# Mutating a nanobody against a Roadblock/LAMTOR2 domain-containing protein

The starting design was a nanobody that laid all three of its binding loops, CDR1 to CDR3, against a leucine-rich face of a Roadblock/LAMTOR2 domain-containing protein.

Target sequence: MSNNSLFIRTKLGVANVFGGKTVLPSEDLLLILGARGNLIVAETGEEADALFKQVSKKMKPEKKKCFMLESGGWIHADTVGGAFISPKSGALLMTVINSDNLLAMFTPEEFSDLEGLRDAITEALLTYSEGNDLPMITWSDFK

Starting binder sequence: EVQLVESGGGLVQAGGSLRLSCVASGIDYFLNYMAWYRQPPGNERDWVATIVNGDTYYADSVKGRFTVSRDNAKNTLYLQMNSLEPEDTATYYCWDFFQKIWGQGTLVTVSS

Modelled complex:
């Protein structure tokens, strides 16, 4: 059933997550971002985990078009502007298309091979840009 | 190494204002994914506000009274707190979503 509304109940009221393209869960926080990296939802505490489970069922990310994260979240490849390693921090930054906004940061504390990860993400995006399914990233290969 | 240091806390009378600062060091990117939390004495840590890519989101209890802003040139996140109430008494922490680090906190005491 296709429509351009997908309402969920949040702690602060109701939110339309139809335009959600990036979903980032953590222990205490759920973030849902739109196509420009704009914040649609921030949910905290115990409610964040419950909301993430609801969102995962309702939004049904297209795995062939999304980077599926180890957290269970995802980043839609169509929203990615680039991926590069910061020369100062050594973190791998993933940016929004046509924007200085960030979609993700992969830290040296979590990943020991960020150059390999950047290369894997780069190859995935190049493959995708030629009309193919987005290759799956095995994140543990880079830890 | 990324570190967060909060400052600006103190004693203020109800109805007053304070501005908290969170200075981040060791970063070379904008403060894009940050939050303020607070821990009232003897209670659990509560979420106050989040800023993501310049968009802000607030807990109902502080909406309209608190404002998050940032100065990327100074690597500083701010929390402007207006119309303070005794219930706002807490240690305030900033938090970086991707780095998963907390500052050490700054105490705000609001007297009636």
């Amino acid at each position: 059933m296709s429509n351009n509304s997908l309402f969920i109940r949040t702690k602060l009221g109701v939110a339309n997550v139809f335009g959600g393209k990036t979903v980032l869960p953590s222990e205490d926080l759920l973030l849902i971002l739109g196509a420009r990296g704009n914040l649609i939802v921030a949910e905290t505490g115990e409610e964040a985990d419950a909301l993430f489970k609801q969102v995962s069922k309702k939004m049904k990310p297209e795995k062939k078009k999304c980077f599926m994260l180890e957290s269970g979240g995802w980043i839609h490849a169509d929203t990615v502007g680039g991926a590069f390693i910061s020369p100062k921090s050594g973190a791998l930054l993933m940016t929004v298309i046509n924007s200085d906004n960030l979609l993700a940061m992969f830290t040296p504390e979590e990943f020991s091979d960020l150059e390999g990860l950047r290369d894997a993400i780069t190859e995935a995006l190049l493959t995708y840009s030629e009309g193919n399914d987005l290759p799956m990233i095995t994140w543990s290969d880079f830890k | 190494e990324v570190q967060l240091v909060e400052s600006g806390g103190g004693l203020v009378q109800a109805g007053g204002s304070l501005r908290l600062s969170c200075v981040a060091s060791g970063i070379d990117y904008f403060l894009n994914y940050m939050a303020w939390y607070r821990q009232p004495p003897g209670n659990e840590r509560d979420w106050v506000a989040t800023i993501v890519n310049g968009d802000t989101y607030y807990a109902d209890s502080v909406k309209g009274r608190f404002t998050v802003s940032r100065d990327n040139a100074k690597n500083t996140l701010y929390l402007q707190m207006n119309s303070l109430e005794p219930e706002d008494t807490a240690t305030y922490y900033c938090w970086d979503f991707f780095q998963k680090i907390w500052g050490q906190g700054t105490l705000v005491t609001v007297s009636s």

All structures and binding outcomes here were predicted by computation, and none was measured in an experiment. Residues are numbered sequentially along each chain, without an antibody numbering scheme.

The binder's Tyr33, Val52 and Phe97 gathered around target Leu31, while its Tyr29 and Phe98 lay against target Met105. Binder Asp28, Asn53 and Asp55 made hydrogen bonds, mostly to target loops. This design served as the first running best.

## 1. Tyrosine 29 to lysine and phenylalanine 97 to valine

With both mutations in place, the binder was predicted to underperform the running best. Tyr29 had rested on target Leu93 and Met105, whereas lysine only grazed Asp100 and Leu102. Phe97 had covered target Leu24, Ser26, Leu29 and Leu31, of which valine reached only Leu29. Both mutations gave up hydrophobic contact, so either could have caused the decline.

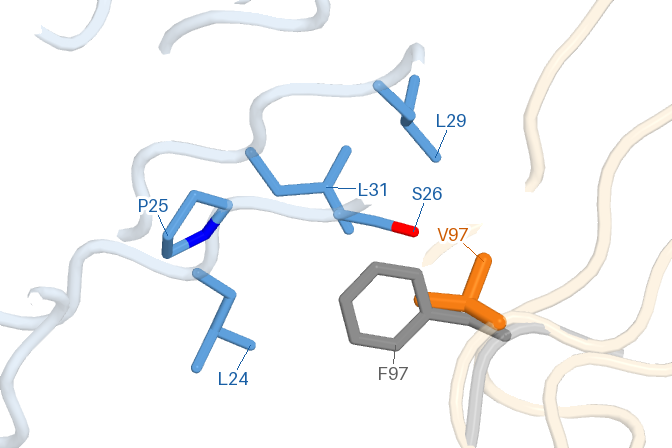
Phenylalanine 97 to valine near target Leu24, Ser26, Leu29 and Leu31, with the old side chain gray, the new one orange and the target's residues blue. Only one of the repeated predictions is pictured each time, with dashes for its possible hydrogen bonds; a bond that most other predictions lack is treated as absent in the text.

## 2. Asparagine 32 to phenylalanine and asparagine 53 to serine

In the model, this pair left the binder worse at binding the target. Residue 32 moved from target Leu102 to Asp100 and Asn101. Ser53 hydrogen-bonded to target Asn101 but lacked asparagine's bonds to the backbone of Gly37 and Leu102. The binder also shifted, trading contacts elsewhere. The missing backbone bonds were a plausible cost, although the mutations were not separated.

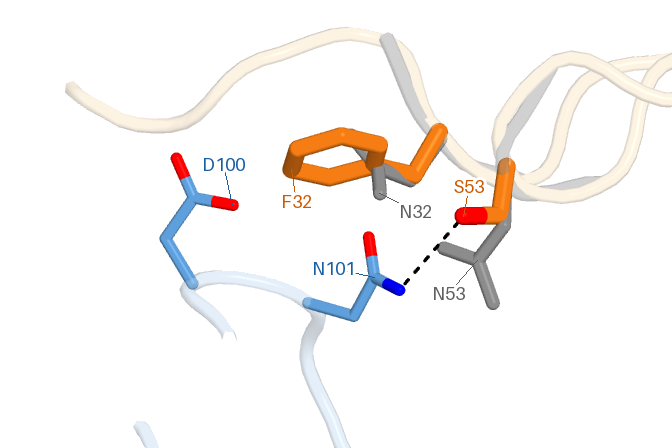
Asparagine 32 to phenylalanine and asparagine 53 to serine beside target Asp100 and Asn101, with the old binder laid onto the new pose.

## 3. Aspartate 55 to valine

Following this mutation, the target was expected to be bound less well than by the running best. Asp55 had hydrogen-bonded to the backbone of target Leu39, which a valine side chain cannot do, and Val55 found no lasting contact. The pose moved, and binder Tyr33 lost target Leu24, suggesting that the aspartate had helped to position the binder.

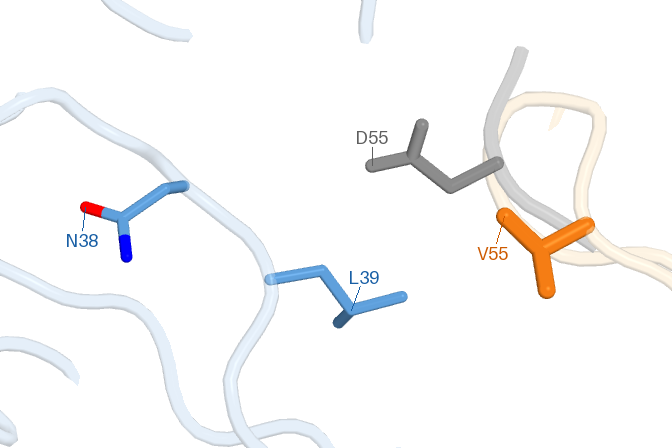
Aspartate 55 to valine beside target Asn38 and Leu39.

## 4. Aspartate 28 to tryptophan

Predicted binding was impaired by this mutation. Asp28 had hydrogen-bonded to target Ser86 and Ser89 and to the backbone of Lys88 and Ser89. Tryptophan merely leaned on Lys88. A small carboxylate suits a site rich in hydroxyl and amide donors, and a new contact between binder Phe30 and target Leu93 apparently could not replace it.

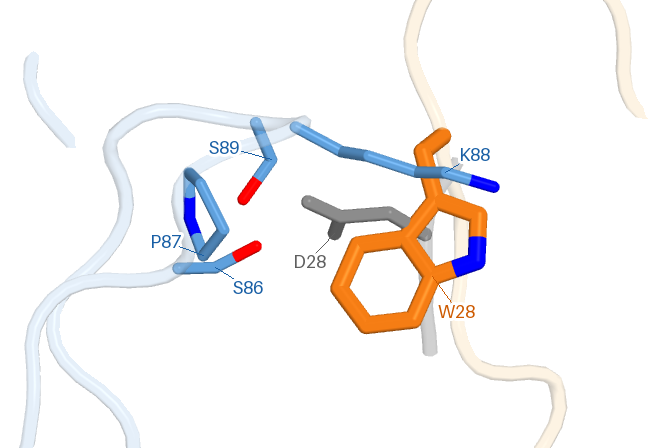
Aspartate 28 to tryptophan beside target Ser86, Lys88 and Ser89.

## 5. Tyrosine 33 to glycine and asparagine 53 to aspartate

Introducing these mutations brought a decline in predicted binding. The variant could not be placed reliably, so its contacts were unknown. Glycine removed the ring that had lain on target Leu24, Leu31, Leu33 and Leu102, while aspartate removed the side-chain hydrogen-bond donor at binder position 53. Either loss might have unseated the binder.

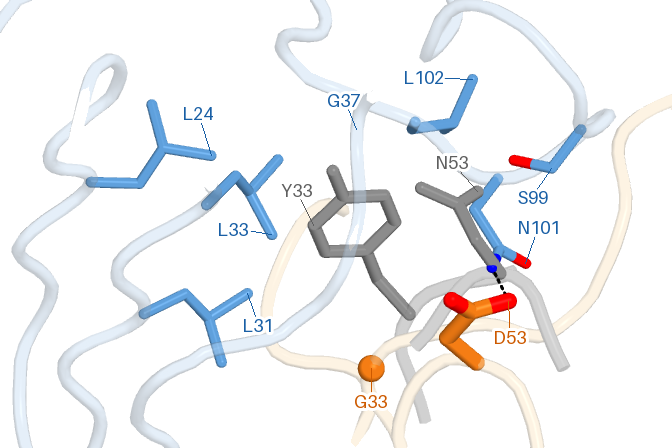
Tyrosine 33 to glycine and asparagine 53 to aspartate, with target Leu24, Leu31, Leu33, Gly37 and Leu102.

## 6. Tyrosine 33 to phenylalanine

The prediction for this mutation was that binding went up. Phe33 kept the ring's contacts with target Leu24, Leu31, Leu33 and Leu102. The hydrogen bond to the Leu102 backbone disappeared, as did those from binder Asp28 to target Ser89, so the contacts alone did not explain the gain. Burying a hydroxyl among leucines may have cost more than its bond repaid. Phe33 was carried forward in the new running best.

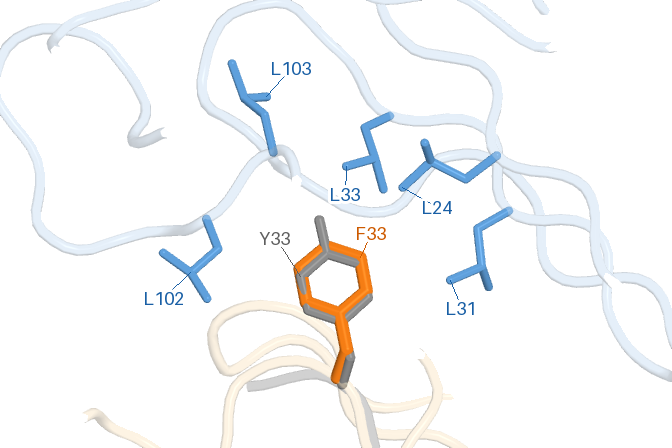
Tyrosine 33 to phenylalanine among target Leu24, Leu31, Leu33 and Leu102.

## 7. Tyrosine 57 to tryptophan and phenylalanine 98 to leucine

With this pair in place, the binder was predicted to fall far short of the running best. Trp57 kept target Leu12 and Ala42 and added Leu39. Leu98 kept target Ala104 and Met105 but exchanged Leu24 for Leu102. Such modest changes did not account for so large a drop. Losing the ring at 98 and adding bulk at 57 were both possible causes.

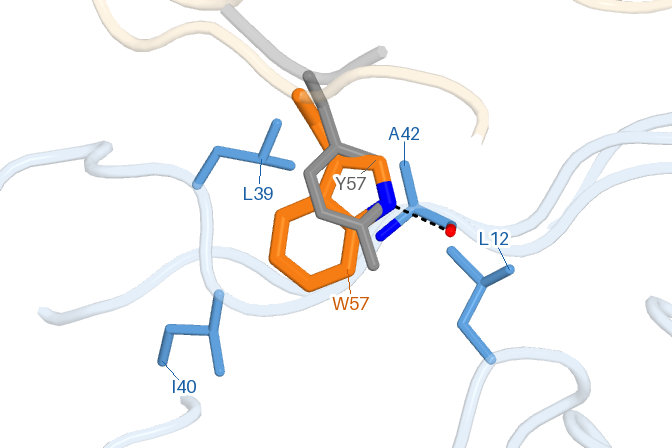
Tyrosine 57 to tryptophan beside target Leu12, Leu39 and Ala42.

## 8. Asparagine 32 to tyrosine and glutamine 99 to arginine

In the model, these mutations left the binder better at binding the target. Each position kept its partner, with residue 32 on target Leu102 and residue 99 on target Met105. Binder Asp28 regained a hydrogen bond to target Ser89, and binder Tyr29 now reached Leu102. The larger side chains may have covered their hydrophobic partners more fully, but neither could be credited alone. Both joined Phe33 in the running best.

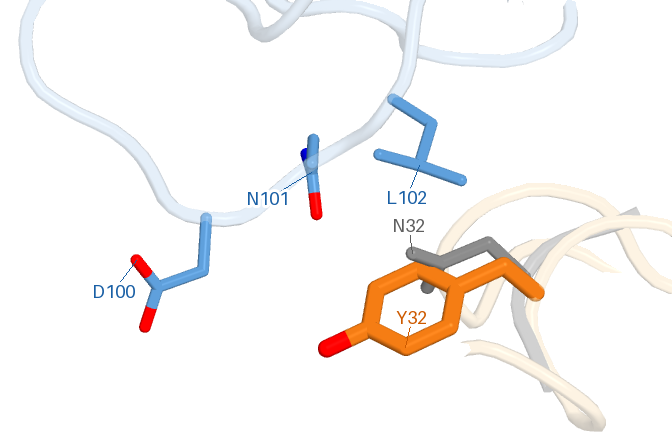
Asparagine 32 to tyrosine beside target Asp100, Asn101 and Leu102.

## 9. Valine 52 to alanine and glycine 54 to aspartate

Following these mutations, the target was expected to be held more weakly than by the running best. Val52 had touched target Leu31, Leu33 and Leu39, but alanine reached only Leu39. Asp54 brushed target Asn101, where glycine had made no stable contact. The variant thus shed nonpolar packing and gained a charge with no clear partner.

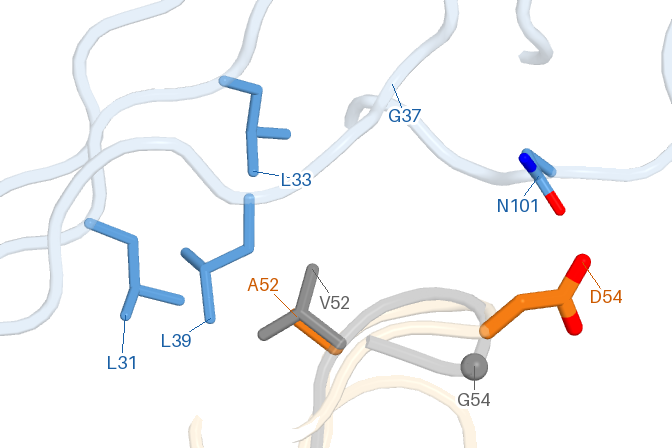
Valine 52 to alanine and glycine 54 to aspartate, with target Leu31, Leu33, Leu39 and Asn101.

## 10. Valine 52 to alanine

Computed binding was impaired under this mutation alone. Ala52 again lost target Leu31 and Leu33, and binder Tyr29 lost target Leu102. Shortening the valine was therefore harmful even without Asp54, probably because its branched side chain had filled the space between the leucines.

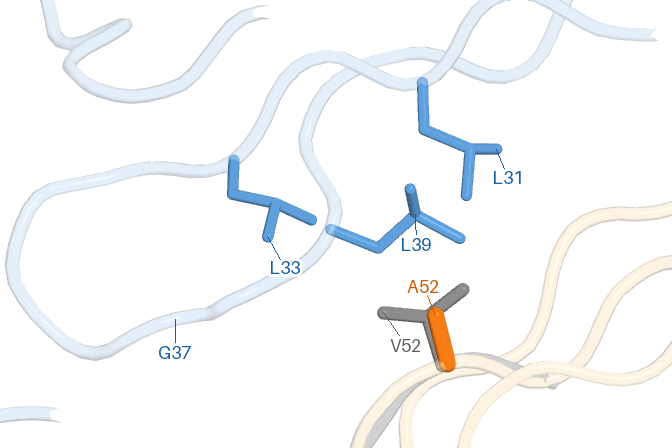
Valine 52 to alanine beside target Leu31, Leu33 and Leu39.

## 11. Aspartate 28 to glutamate and phenylalanine 33 to leucine

Introducing this pair produced a steep decline in predicted binding, and no dependable pose emerged. Asp28 had bonded to target Ser86 and Ser89, and Phe33 had sat on target Leu31, Leu33 and Leu102. The mutations preserved charge and hydrophobic character respectively, which suggested that length or shape mattered at one or both sites.

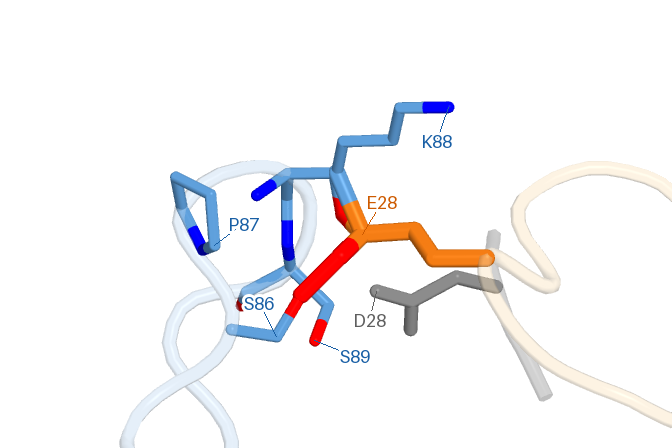
Aspartate 28 to glutamate, with target Ser86, Lys88 and Ser89.

## 12. Asparagine 53 to leucine

The prediction here was that binding went sharply down. Asn53 had bridged the backbone of target Gly37 and Leu102 while resting against Asn101. With leucine, the binder's placement became uncertain. Leucine is similar in size but has no side-chain hydrogen-bonding groups, so the amide was probably an anchor. That reading also fitted the earlier variants containing Ser53 and Asp53.

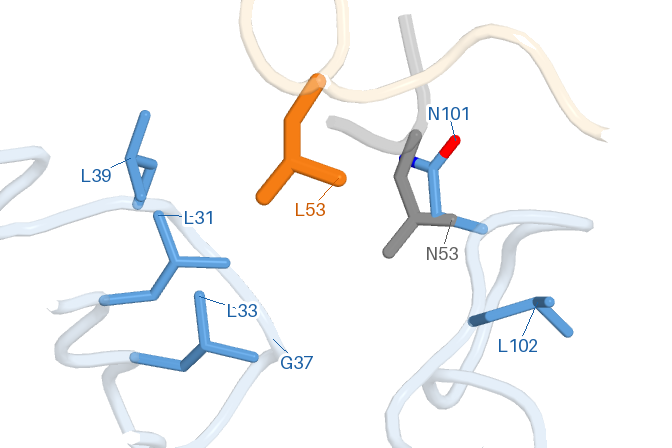
Asparagine 53 to leucine, with target Gly37, Asn101 and Leu102.

## 13. Tyrosine 57 to phenylalanine and phenylalanine 98 to tryptophan

With these mutations in place, the binder was predicted to roughly match the running best. Phe57 kept target Leu39 and Ala42 and traded Leu12 for Val41. Trp98 touched target Leu24, Ala104 and Met105, as phenylalanine had. These aromatic exchanges seemed tolerated, although opposing effects could have cancelled. Neither was carried forward.

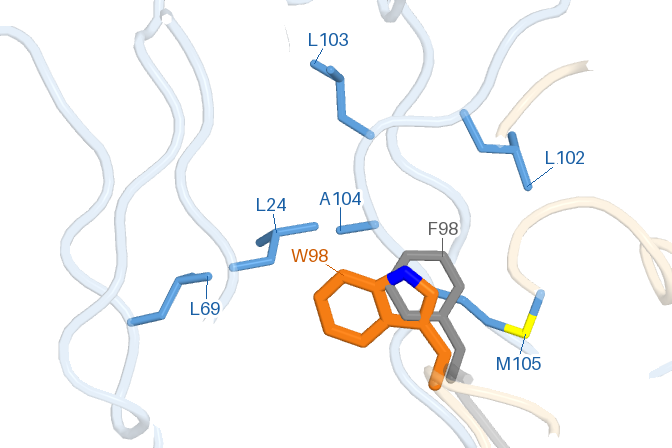
Phenylalanine 98 to tryptophan beside target Leu24, Ala104 and Met105.

## 14. Tyrosine 29 to valine

In the model, this mutation left the binder worse at binding the target. Tyr29 had spanned target Phe84, Leu93 and Leu102, whereas valine made no persistent contact, though binder Phe30 picked up Leu93. Hydrophobicity without the ring's reach appeared insufficient, in keeping with the earlier variant containing Lys29, which also left this patch.

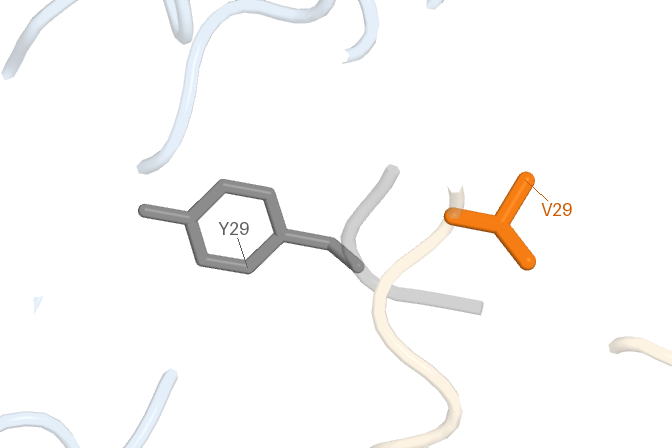
Tyrosine 29 to valine, with the old binder laid onto the new pose.

## 15. Phenylalanine 33 to histidine

Predicted binding was severely impaired by this mutation. His33 kept target Leu31 and Leu102 but lost Leu33. Binder Asp28 came away from target Ser86, Lys88 and Ser89, while binder Tyr32 gained Leu93 and Met105. A smaller, polar ring probably suited the leucines poorly, consistent with the earlier preference for phenylalanine over tyrosine.

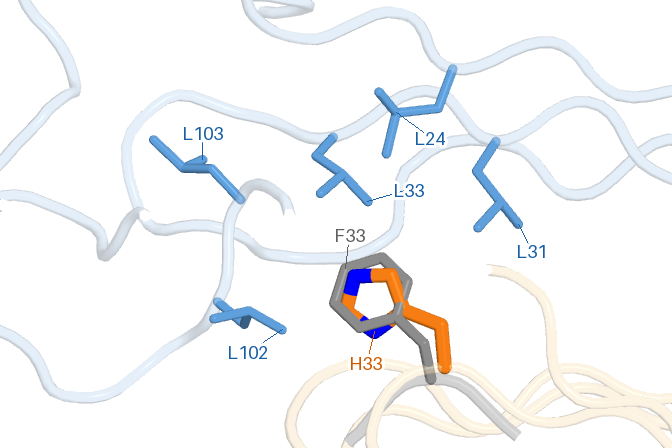
Phenylalanine 33 to histidine among target Leu31, Leu33 and Leu102.

## The final design and what the target wants

The overall best was variant 8, which carried tyrosine 33 to phenylalanine, asparagine 32 to tyrosine and glutamine 99 to arginine. It was predicted to bind far better than the starting design, with a confidently modelled interface.

Final binder sequence: EVQLVESGGGLVQAGGSLRLSCVASGIDYFLYFMAWYRQPPGNERDWVATIVNGDTYYADSVKGRFTVSRDNAKNTLYLQMNSLEPEDTATYYCWDFFRKIWGQGTLVTVSS

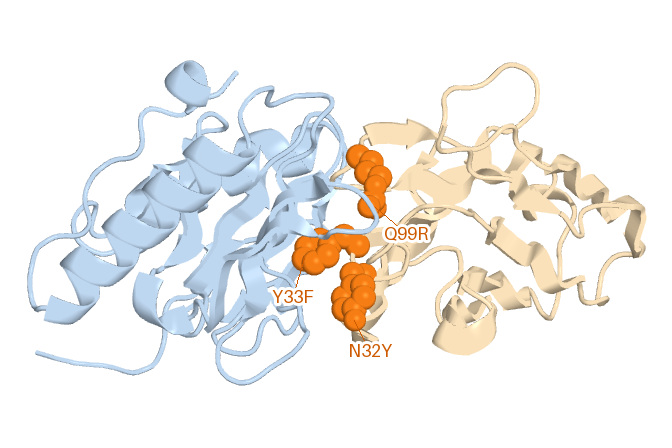
The final complex, with the target pale blue, the binder pale orange and the side chains that differ from the start as orange spheres.

The predictions favored nonpolar side chains large enough to cover the target's leucines, namely phenylalanine at binder position 33 and valine at 52, along with the tyrosine ring at 29. Aromatic rings at 97 and 98, and Tyr32 together with Arg99, were also favored, though only on the evidence of paired mutations.

Around this core, they favored short polar side chains on the binder: Asp28 for target Ser86 and Ser89, Asn53 for the backbone of Gly37 and Leu102, and Asp55 for the backbone of Leu39. They argued against shrinking the packing residues, placing a polar ring at 33, or replacing these hydrogen-bonding side chains with hydrophobic ones.